User: The target is a cupin domain protein, annotated as an (S)-ureidoglycine aminohydrolase. How does this starting minibinder sit on it?

Target: MGHSSEQPVKTRFAPGFCVGSRHNSAMNTHAPRLIKLTAQPTGTPDTDHPKPDRLVHGNPLRETWNRVDAALPAGRVYCGVWRCEPGRWRIAMGETERELFTVLLGRCRVHDALGGFEEVGPGEGLYIPPGFAGEFEVLEALTKTYMIAE

Starting binder: DLREFTLESLRRLLREYGREGREYLRRVARAIDDLAGSDRHHAARQALLREDDDEISDEEFVERFHHFWRARAPRFQGHFDSPEEAAAYLASL

Predicted structure:
Amino acid sequence: MGHSSEQPVKTRFAPGFCVGSRHNSAMNTHAPRLIKLTAQPTGTPDTDHPKPDRLVHGNPLRETWNRVDAALPAGRVYCGVWRCEPGRWRIAMGETERELFTVLLGRCRVHDALGGFEEVGPGEGLYIPPGFAGEFEVLEALTKTYMIAE
Amino acid sequence: DLREFTLESLRRLLREYGREGREYLRRVARAIDDLAGSDRHHAARQALLREDDDEISDEEFVERFHHFWRARAPRFQGHFDSPEEAAAYLASL
Repeated sequence: MGHSSEQPVKTRFAPGFCVGSRHNSAMNTHAPRLIKLTAQPTGTPDTDHPKPDRLVHGNPLRETWNRVDAALPAGRVYCGVWRCEPGRWRIAMGETERELFTVLLGRCRVHDALGGFEEVGPGEGLYIPPGFAGEFEVLEALTKTYMIAE
Repeated sequence: DLREFTLESLRRLLREYGREGREYLRRVARAIDDLAGSDRHHAARQALLREDDDEISDEEFVERFHHFWRARAPRFQGHFDSPEEAAAYLASL
């Protein structure tokens, strides 16, 4: 039963992938699957921009390839890849929302309310805790993996 | 009251209204995110707002929406002078 939001059912019902016995959606559905996150994700992303009243500068296009959206006993977890053009906008994490991200390409800063920031480049990650309020700034077009729980 | 968005009320809404119920809940999710979202680009909002999400069941949609609402309800409701005003706004969507 554990079909995730990624490619559940069926519906491509071409002969070969089921038959020939090596197959196929019906025989191997429901097993948990590993999901690789890469800097070159496939598929059409969901896209958006920061809310206009939160922009500090720029109006960056944001692209999300969400690969995991799963229930936890007390919340949900999301994992995927995110890409964003340069820009800066205000963020305010929910009281139960947290994120761990790792930068694959590009560079960003996450600014706190006291004038400090953490800068994060390729190979580095950052944990943003529940309740954090500040600004997210993209300095160079950013590609990151993320895991968010809330 | 469906405007409180319990699991049971959400199941009833989708059972009675089908795709139109999902479309209403997407409008609600958009309005909730506009007022109460973190503006981190993350998947909860996007999973609910995709218009081609036939791949998920009604029960999974309900669970996603219920969680989305619970995580944001206090901040959302704080934009209104009373719970009745918040409920009226949601009903108008």

Reply: All structures and outcomes here come from prediction, not laboratory measurement. The binder's loop from Gly37 to Ala44 lies against the target's strands and loops, near Lys51, Arg62 and Trp89. Its fourth helix reaches target Asp69, Arg76 and Glu150.

User: The first variant changes binder leucine 7 to proline and serine 9 to aspartate, neither in steady target contact. What is the predicted effect on binding?

Reply: Improvement. The new residues make no steady contact either, so the benefit is probably indirect. Both carry forward into the running best.

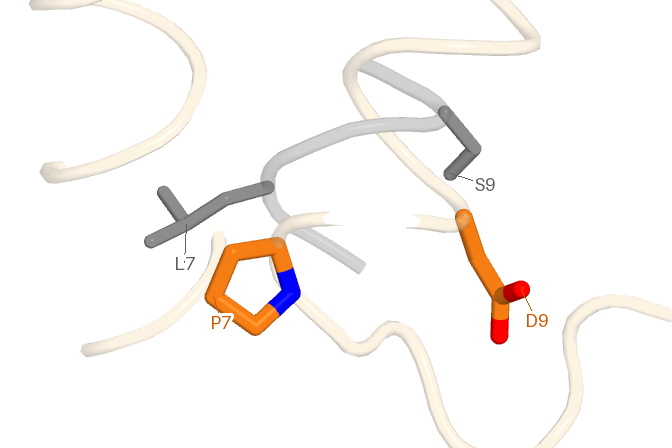
Leucine 7 to proline and serine 9 to aspartate, with old side chains gray, new ones orange, and target residues, blue elsewhere, too distant to draw. In every panel, a dashed line is a polar contact in that particular model; a bond that most other predictions lack is treated as absent in the text.

User: Binder Asp39 forms salt bridges with target Lys51 and Arg62; His42 has no steady partner. Is aspartate 39 to valine, with histidine 42 to glutamine, predicted to be favourable?

Reply: Strongly unfavourable. No reliable pose emerges. Losing the carboxylate between two positive charges is the likeliest cause.

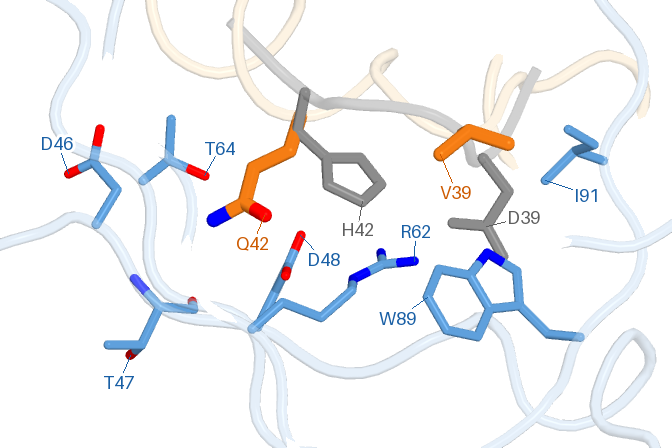
Aspartate 39 to valine and histidine 42 to glutamine, overlaid on the earlier pose near target Asp48, Arg62 and Trp89.

User: Binder Arg64 pairs with target Asp69, and Arg72 with target Glu150. Do arginine 64 to glutamine and arginine 72 to lysine predict a stronger binder than the running best?

Reply: No, weaker. The pose shifts, and Lys72 keeps its salt bridge while Gln64 only rests against target Arg76. The lost Asp69 pairing may matter.

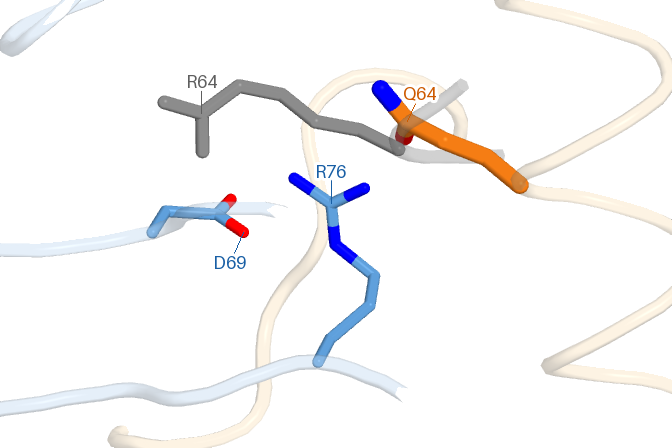
Arginine 64 to glutamine, beside target Asp69 and Arg76.

User: Tell me whether tyrosine 24 to leucine, aspartate 39 to glutamine and glutamate 59 to methionine improve predicted affinity. Only Asp39, with its salt bridges, steadily contacts the target.

Reply: No, predicted affinity drops sharply, and the placement becomes uncertain. Glutamine is polar but uncharged, again suggesting that position 39 needs its charge, though the other substitutions could contribute.

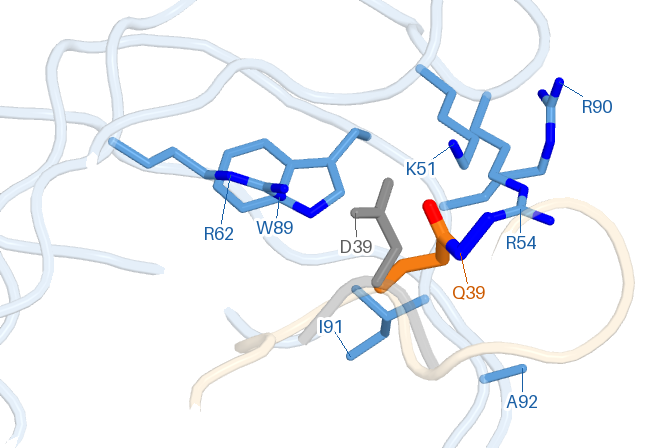
Aspartate 39 to glutamine, among target Lys51, Arg54, Arg62 and Trp89.

User: Are tyrosine 24 to glutamine and alanine 71 to isoleucine likely to strengthen binding? Tyr24 has no steady contact; Ala71 grazes target Gly94 to Thr96 and Glu150.

Reply: No, they probably weaken it greatly. Ile71 lies against target Glu150. Its bulk may suit this polar spot poorly, or the binder's fold may need Tyr24.

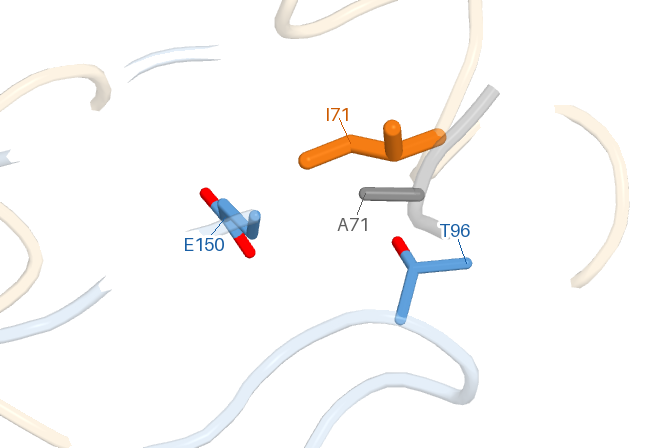
Alanine 71 to isoleucine, near target Thr96 and Glu150.

User: Binder Arg50 pairs with target Asp46, while Ala91 lacks steady contact. Do arginine 50 to leucine and alanine 91 to leucine give a stronger or weaker predicted binder?

Reply: A much weaker one, with no dependable pose. Leucine cannot form that salt bridge, but added bulk at 91 might also disturb the fold.

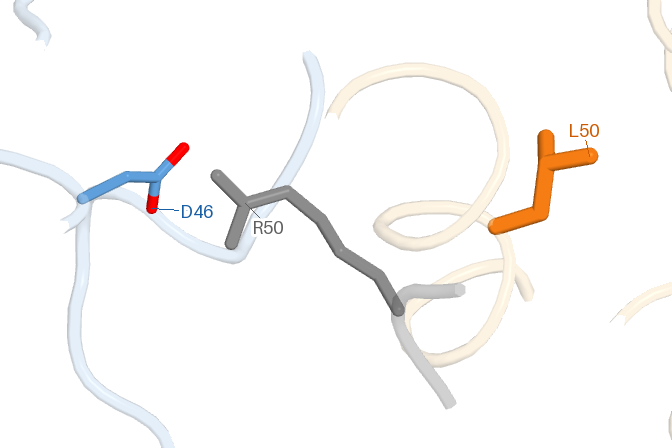
Arginine 50 to leucine, beside target Asp46.

User: Binder Asp34 hydrogen-bonds through its backbone to target Arg54, and Tyr24 has no steady partner. What is the predicted consequence of tyrosine 24 to glutamate with aspartate 34 to glutamate?

Reply: Decline. The pose moves, and Glu34 loses that bond, only brushing target Lys51. Keeping the charge is evidently no guarantee, though losing Tyr24 may be responsible.

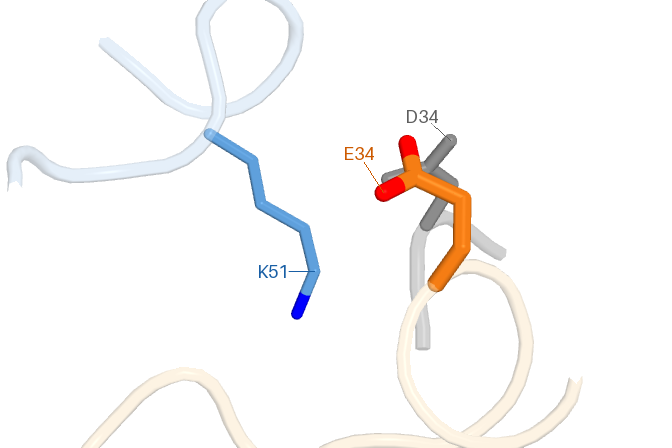
Aspartate 34 to glutamate, near target Lys51.

User: Binder Arg45 and Arg64 pair with target Asp48 and Asp69, respectively. Are arginine 45 to asparagine and arginine 64 to phenylalanine favourable in the prediction?

Reply: Unfavourable. Both salt bridges vanish as the pose shifts, with Phe64 resting on target Arg76. The arginines' pairings apparently outweigh any repulsion from nearby positive target residues.

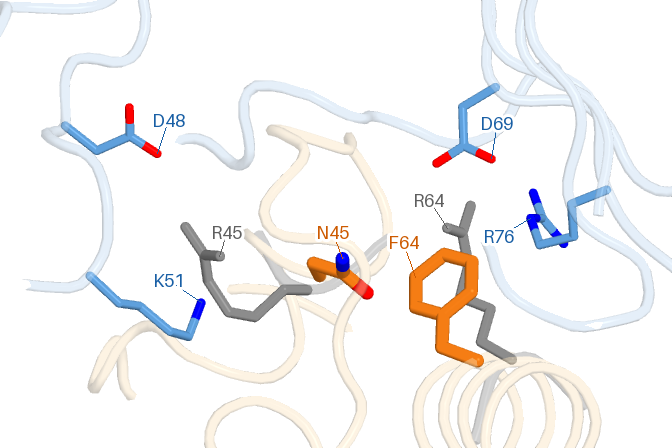
Arginine 45 to asparagine and arginine 64 to phenylalanine, with target Asp48, Lys51, Asp69 and Arg76.

User: Binder Ala47 has no steady contact, and Glu63 skims target Ala71 and Arg76. With alanine 47 to phenylalanine and glutamate 63 to tryptophan, is predicted binding stronger?

Reply: No, far weaker. Phe47 scarcely reaches target Asp69, and Trp63 finds no steady partner. Contacts elsewhere disappear, so the large rings may disturb the fit.

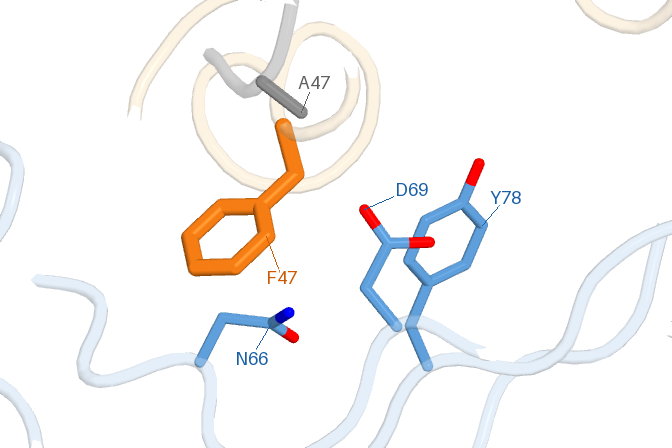
Alanine 47 to phenylalanine, near target Asn66, Asp69 and Tyr78.

User: Do glutamate 20 to threonine, tyrosine 24 to glutamine and histidine 41 to leucine raise predicted affinity? Only His41 meets the target, lightly, at Ile148.

Reply: No, it falls steeply in the prediction, leaving no trustworthy pose. The sparse contacts do not explain so large a loss.

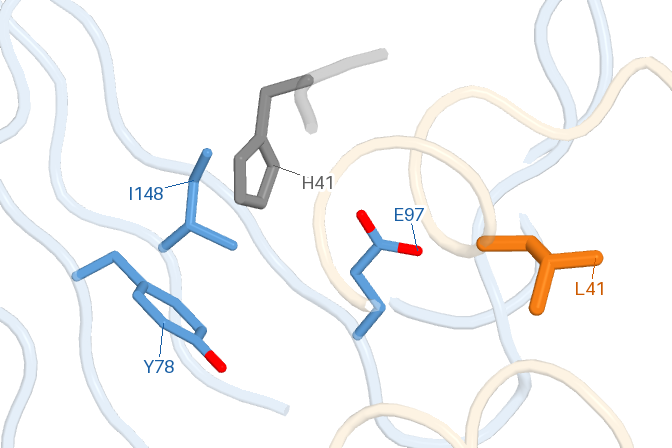
Histidine 41 to leucine, overlaid on the earlier pose near target Tyr78, Glu97 and Ile148.

User: Binder Ala44 rests on target Tyr78, and Pro74 on target Glu95. Are alanine 44 to glycine and proline 74 to threonine likely to strengthen binding?

Reply: Yes, likely, and both join the running best. Gly44 hardly touches Tyr78, but Thr74 hydrogen-bonds to Glu95, as does binder Ala71's backbone. Unlike proline, threonine offers a backbone NH and a hydroxyl, which may explain the gain.

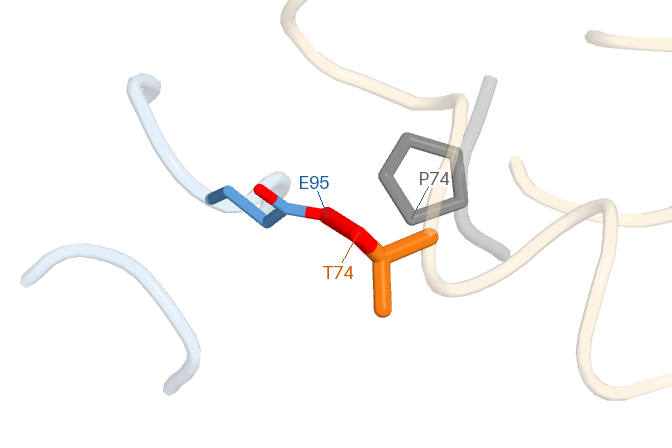
Proline 74 to threonine, beside target Glu95.

User: Binder Arg50 now only grazes target Asp46, while Arg64 still pairs with target Asp69. Is predicted binding stronger or weaker after arginine 50 to tryptophan and arginine 64 to leucine?

Reply: Weaker. Trp50 makes no steady contact, and Leu64 leans on target Arg76. As with glutamine and phenylalanine, packing there seems a poor replacement for the salt bridge.

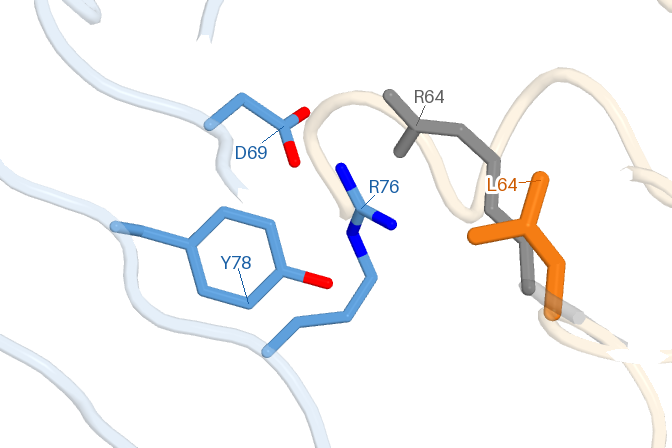
Arginine 64 to leucine, with target Asp69, Arg76 and Tyr78.

User: Binder His41 touches target Ile148; Arg75 lies on target Ala92 and hydrogen-bonds to Met93's backbone. What is the predicted effect of histidine 41 to leucine with arginine 75 to tryptophan?

Reply: Steep decline, with no credible pose. Leucine cannot match histidine's hydrogen bonding, and tryptophan may crowd the target loop; neither is tested alone.

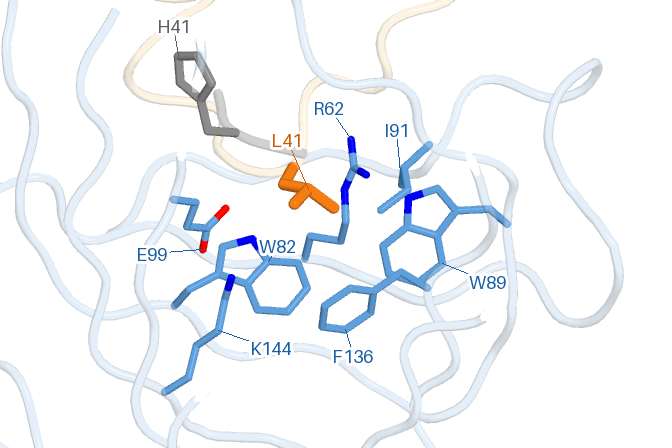
Histidine 41 to leucine, among target Trp82, Glu99, Phe136 and Lys144.

User: Are glutamate 4 to arginine and alanine 87 to aspartate predicted to be favourable? Neither position steadily contacts the target.

Reply: Favourable, and both carry forward. Neither gains a contact, so the interface offers no explanation.

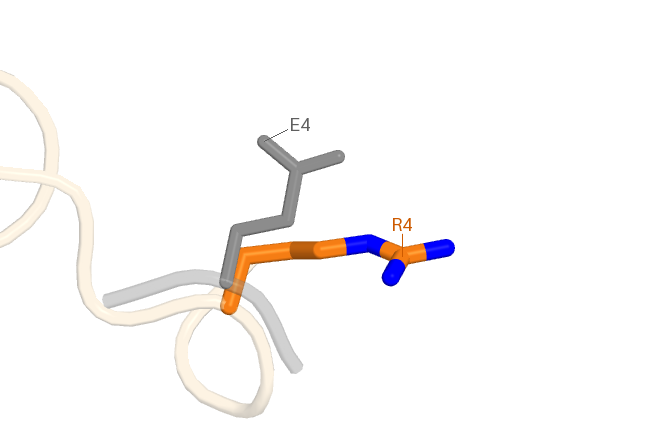
Glutamate 4 to arginine, with no target residue near enough to draw.

User: Binder Ala43 rests on target Asn66, and Arg75 bonds to the backbone of target Met93 and Gly131. Do alanine 43 to lysine and arginine 75 to lysine beat the running best in predicted binding?

Reply: No, predicted binding weakens. The pose shifts, Lys43 has no steady contact, and Lys75 bonds to target Ala92 instead. Arginine's forked tip may span backbone carbonyls better.

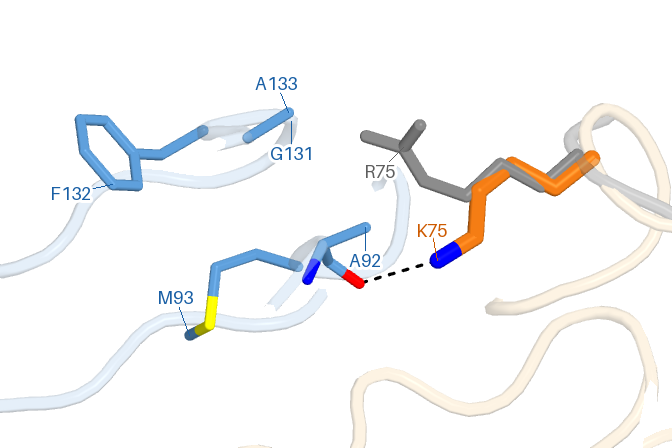
Arginine 75 to lysine, near target Ala92, Met93 and Gly131.

User: Binder Arg40 touches target Met93, Glu63 pairs with target Arg76, and His67 lies on target Ala74 and Gly75. Do arginine 40 to leucine, glutamate 63 to aspartate and histidine 67 to phenylalanine improve predicted affinity?

Reply: Yes, predicted affinity improves, and all enter the running best. In a shifted pose, Leu40 nestles against target Ile91 and Phe136, Asp63 keeps the salt bridge, and Phe67 also covers Arg76. Binder Arg45 gains salt bridges to target Glu97 and Glu150. Better hydrophobic packing plausibly helps, but no substitution can take sole credit.

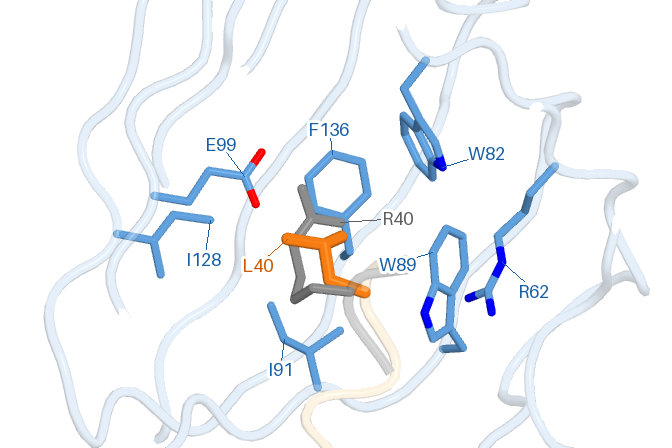
Arginine 40 to leucine, among target Arg62, Trp82, Ile91 and Phe136.

User: Binder Ser38 hydrogen-bonds to target Glu97, and Asp39 pairs with target Arg62. Are serine 38 to glutamine and aspartate 39 to tyrosine likely to strengthen binding?

Reply: No, they probably weaken it severely. Gln38 keeps a backbone bond to target Ala92 but loses Glu97, and Tyr39 lies against Glu97, abandoning aspartate's partners. Larger side chains probably cannot reproduce this compact polar network.

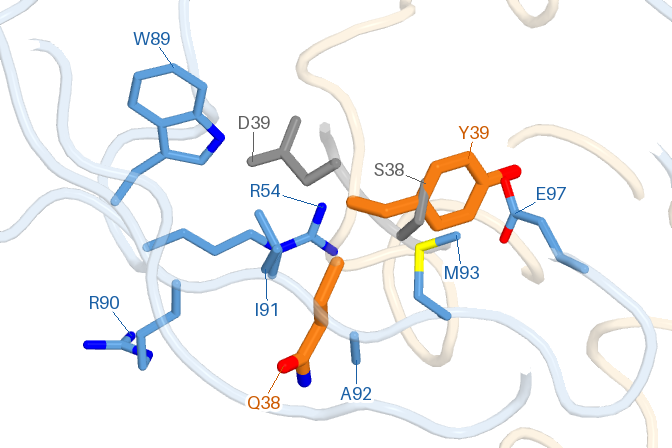
Serine 38 to glutamine and aspartate 39 to tyrosine, near target Arg54, Trp89, Ala92 and Glu97.

User: Binder Arg70 and Arg75 hydrogen-bond to the backbone of target Ala74 and Met93, respectively. Do arginine 70 to aspartate and arginine 75 to glutamine give a stronger or weaker predicted binder?

Reply: A weaker one. Asp70 has no steady contact, and Gln75 only brushes Met93. The shorter side chains probably cannot replace arginine's long-reaching donors.

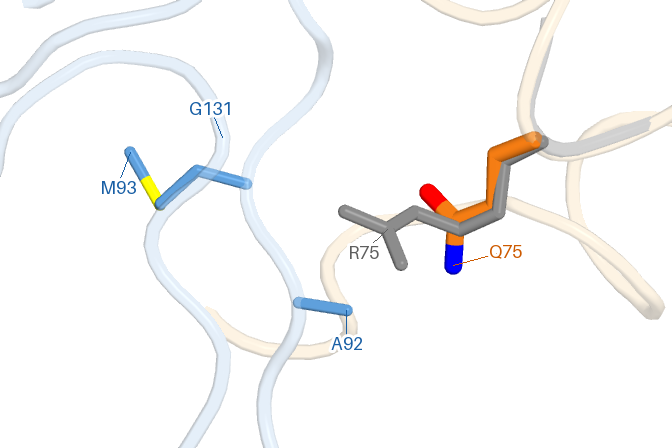
Arginine 75 to glutamine, near target Ala92, Met93 and Gly131.

User: Which design is best overall, and what does this target want?

Reply: The best carries Arg4, Pro7, Asp9, Leu40, Gly44, Asp63, Phe67, Thr74 and Asp87. It is predicted to bind far better than the start, with a confidently modelled interface.

Final binder: DLRRFTPEDLRRLLREYGREGREYLRRVARAIDDLAGSDLHHAGRQALLREDDDEISDEEFVDRFHFFWRARATRFQGHFDSPEEADAYLASL

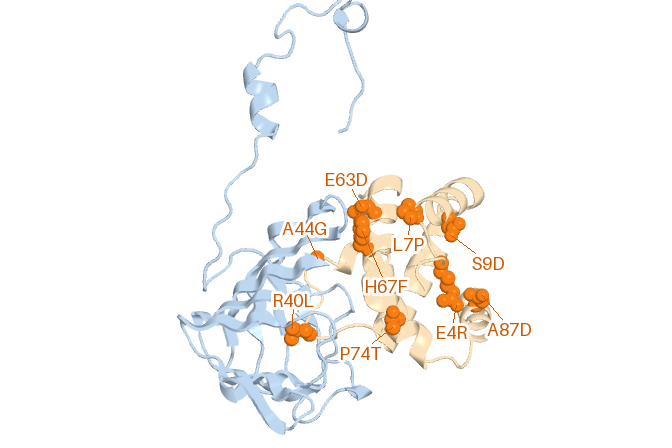
The final complex, with target pale blue, binder pale orange, and side chains differing from the start as orange spheres.

The predictions favor a closely fitted binder loop: small polar Ser38, acidic Asp39 facing target Lys51 and Arg62, and hydrophobic Leu40 against target Ile91 and Phe136. Beside them, His41 hydrogen-bonds to target Glu99 and Lys144.

Around that loop, they favor complementary charges: binder Asp63 for target Arg76, Arg64 for target Asp69, and Arg45 and Arg72 for target Glu97 and Glu150. Binder Phe67 supplies a flat packing surface, while Arg70 and Arg75 reach the target's backbone.

They disfavor removing the charge at binder positions 39 or 64, replacing Tyr24, His41 or Arg75, and adding bulk at 43, 47 or 71. Because substitutions always come in groups, each preference remains an inference.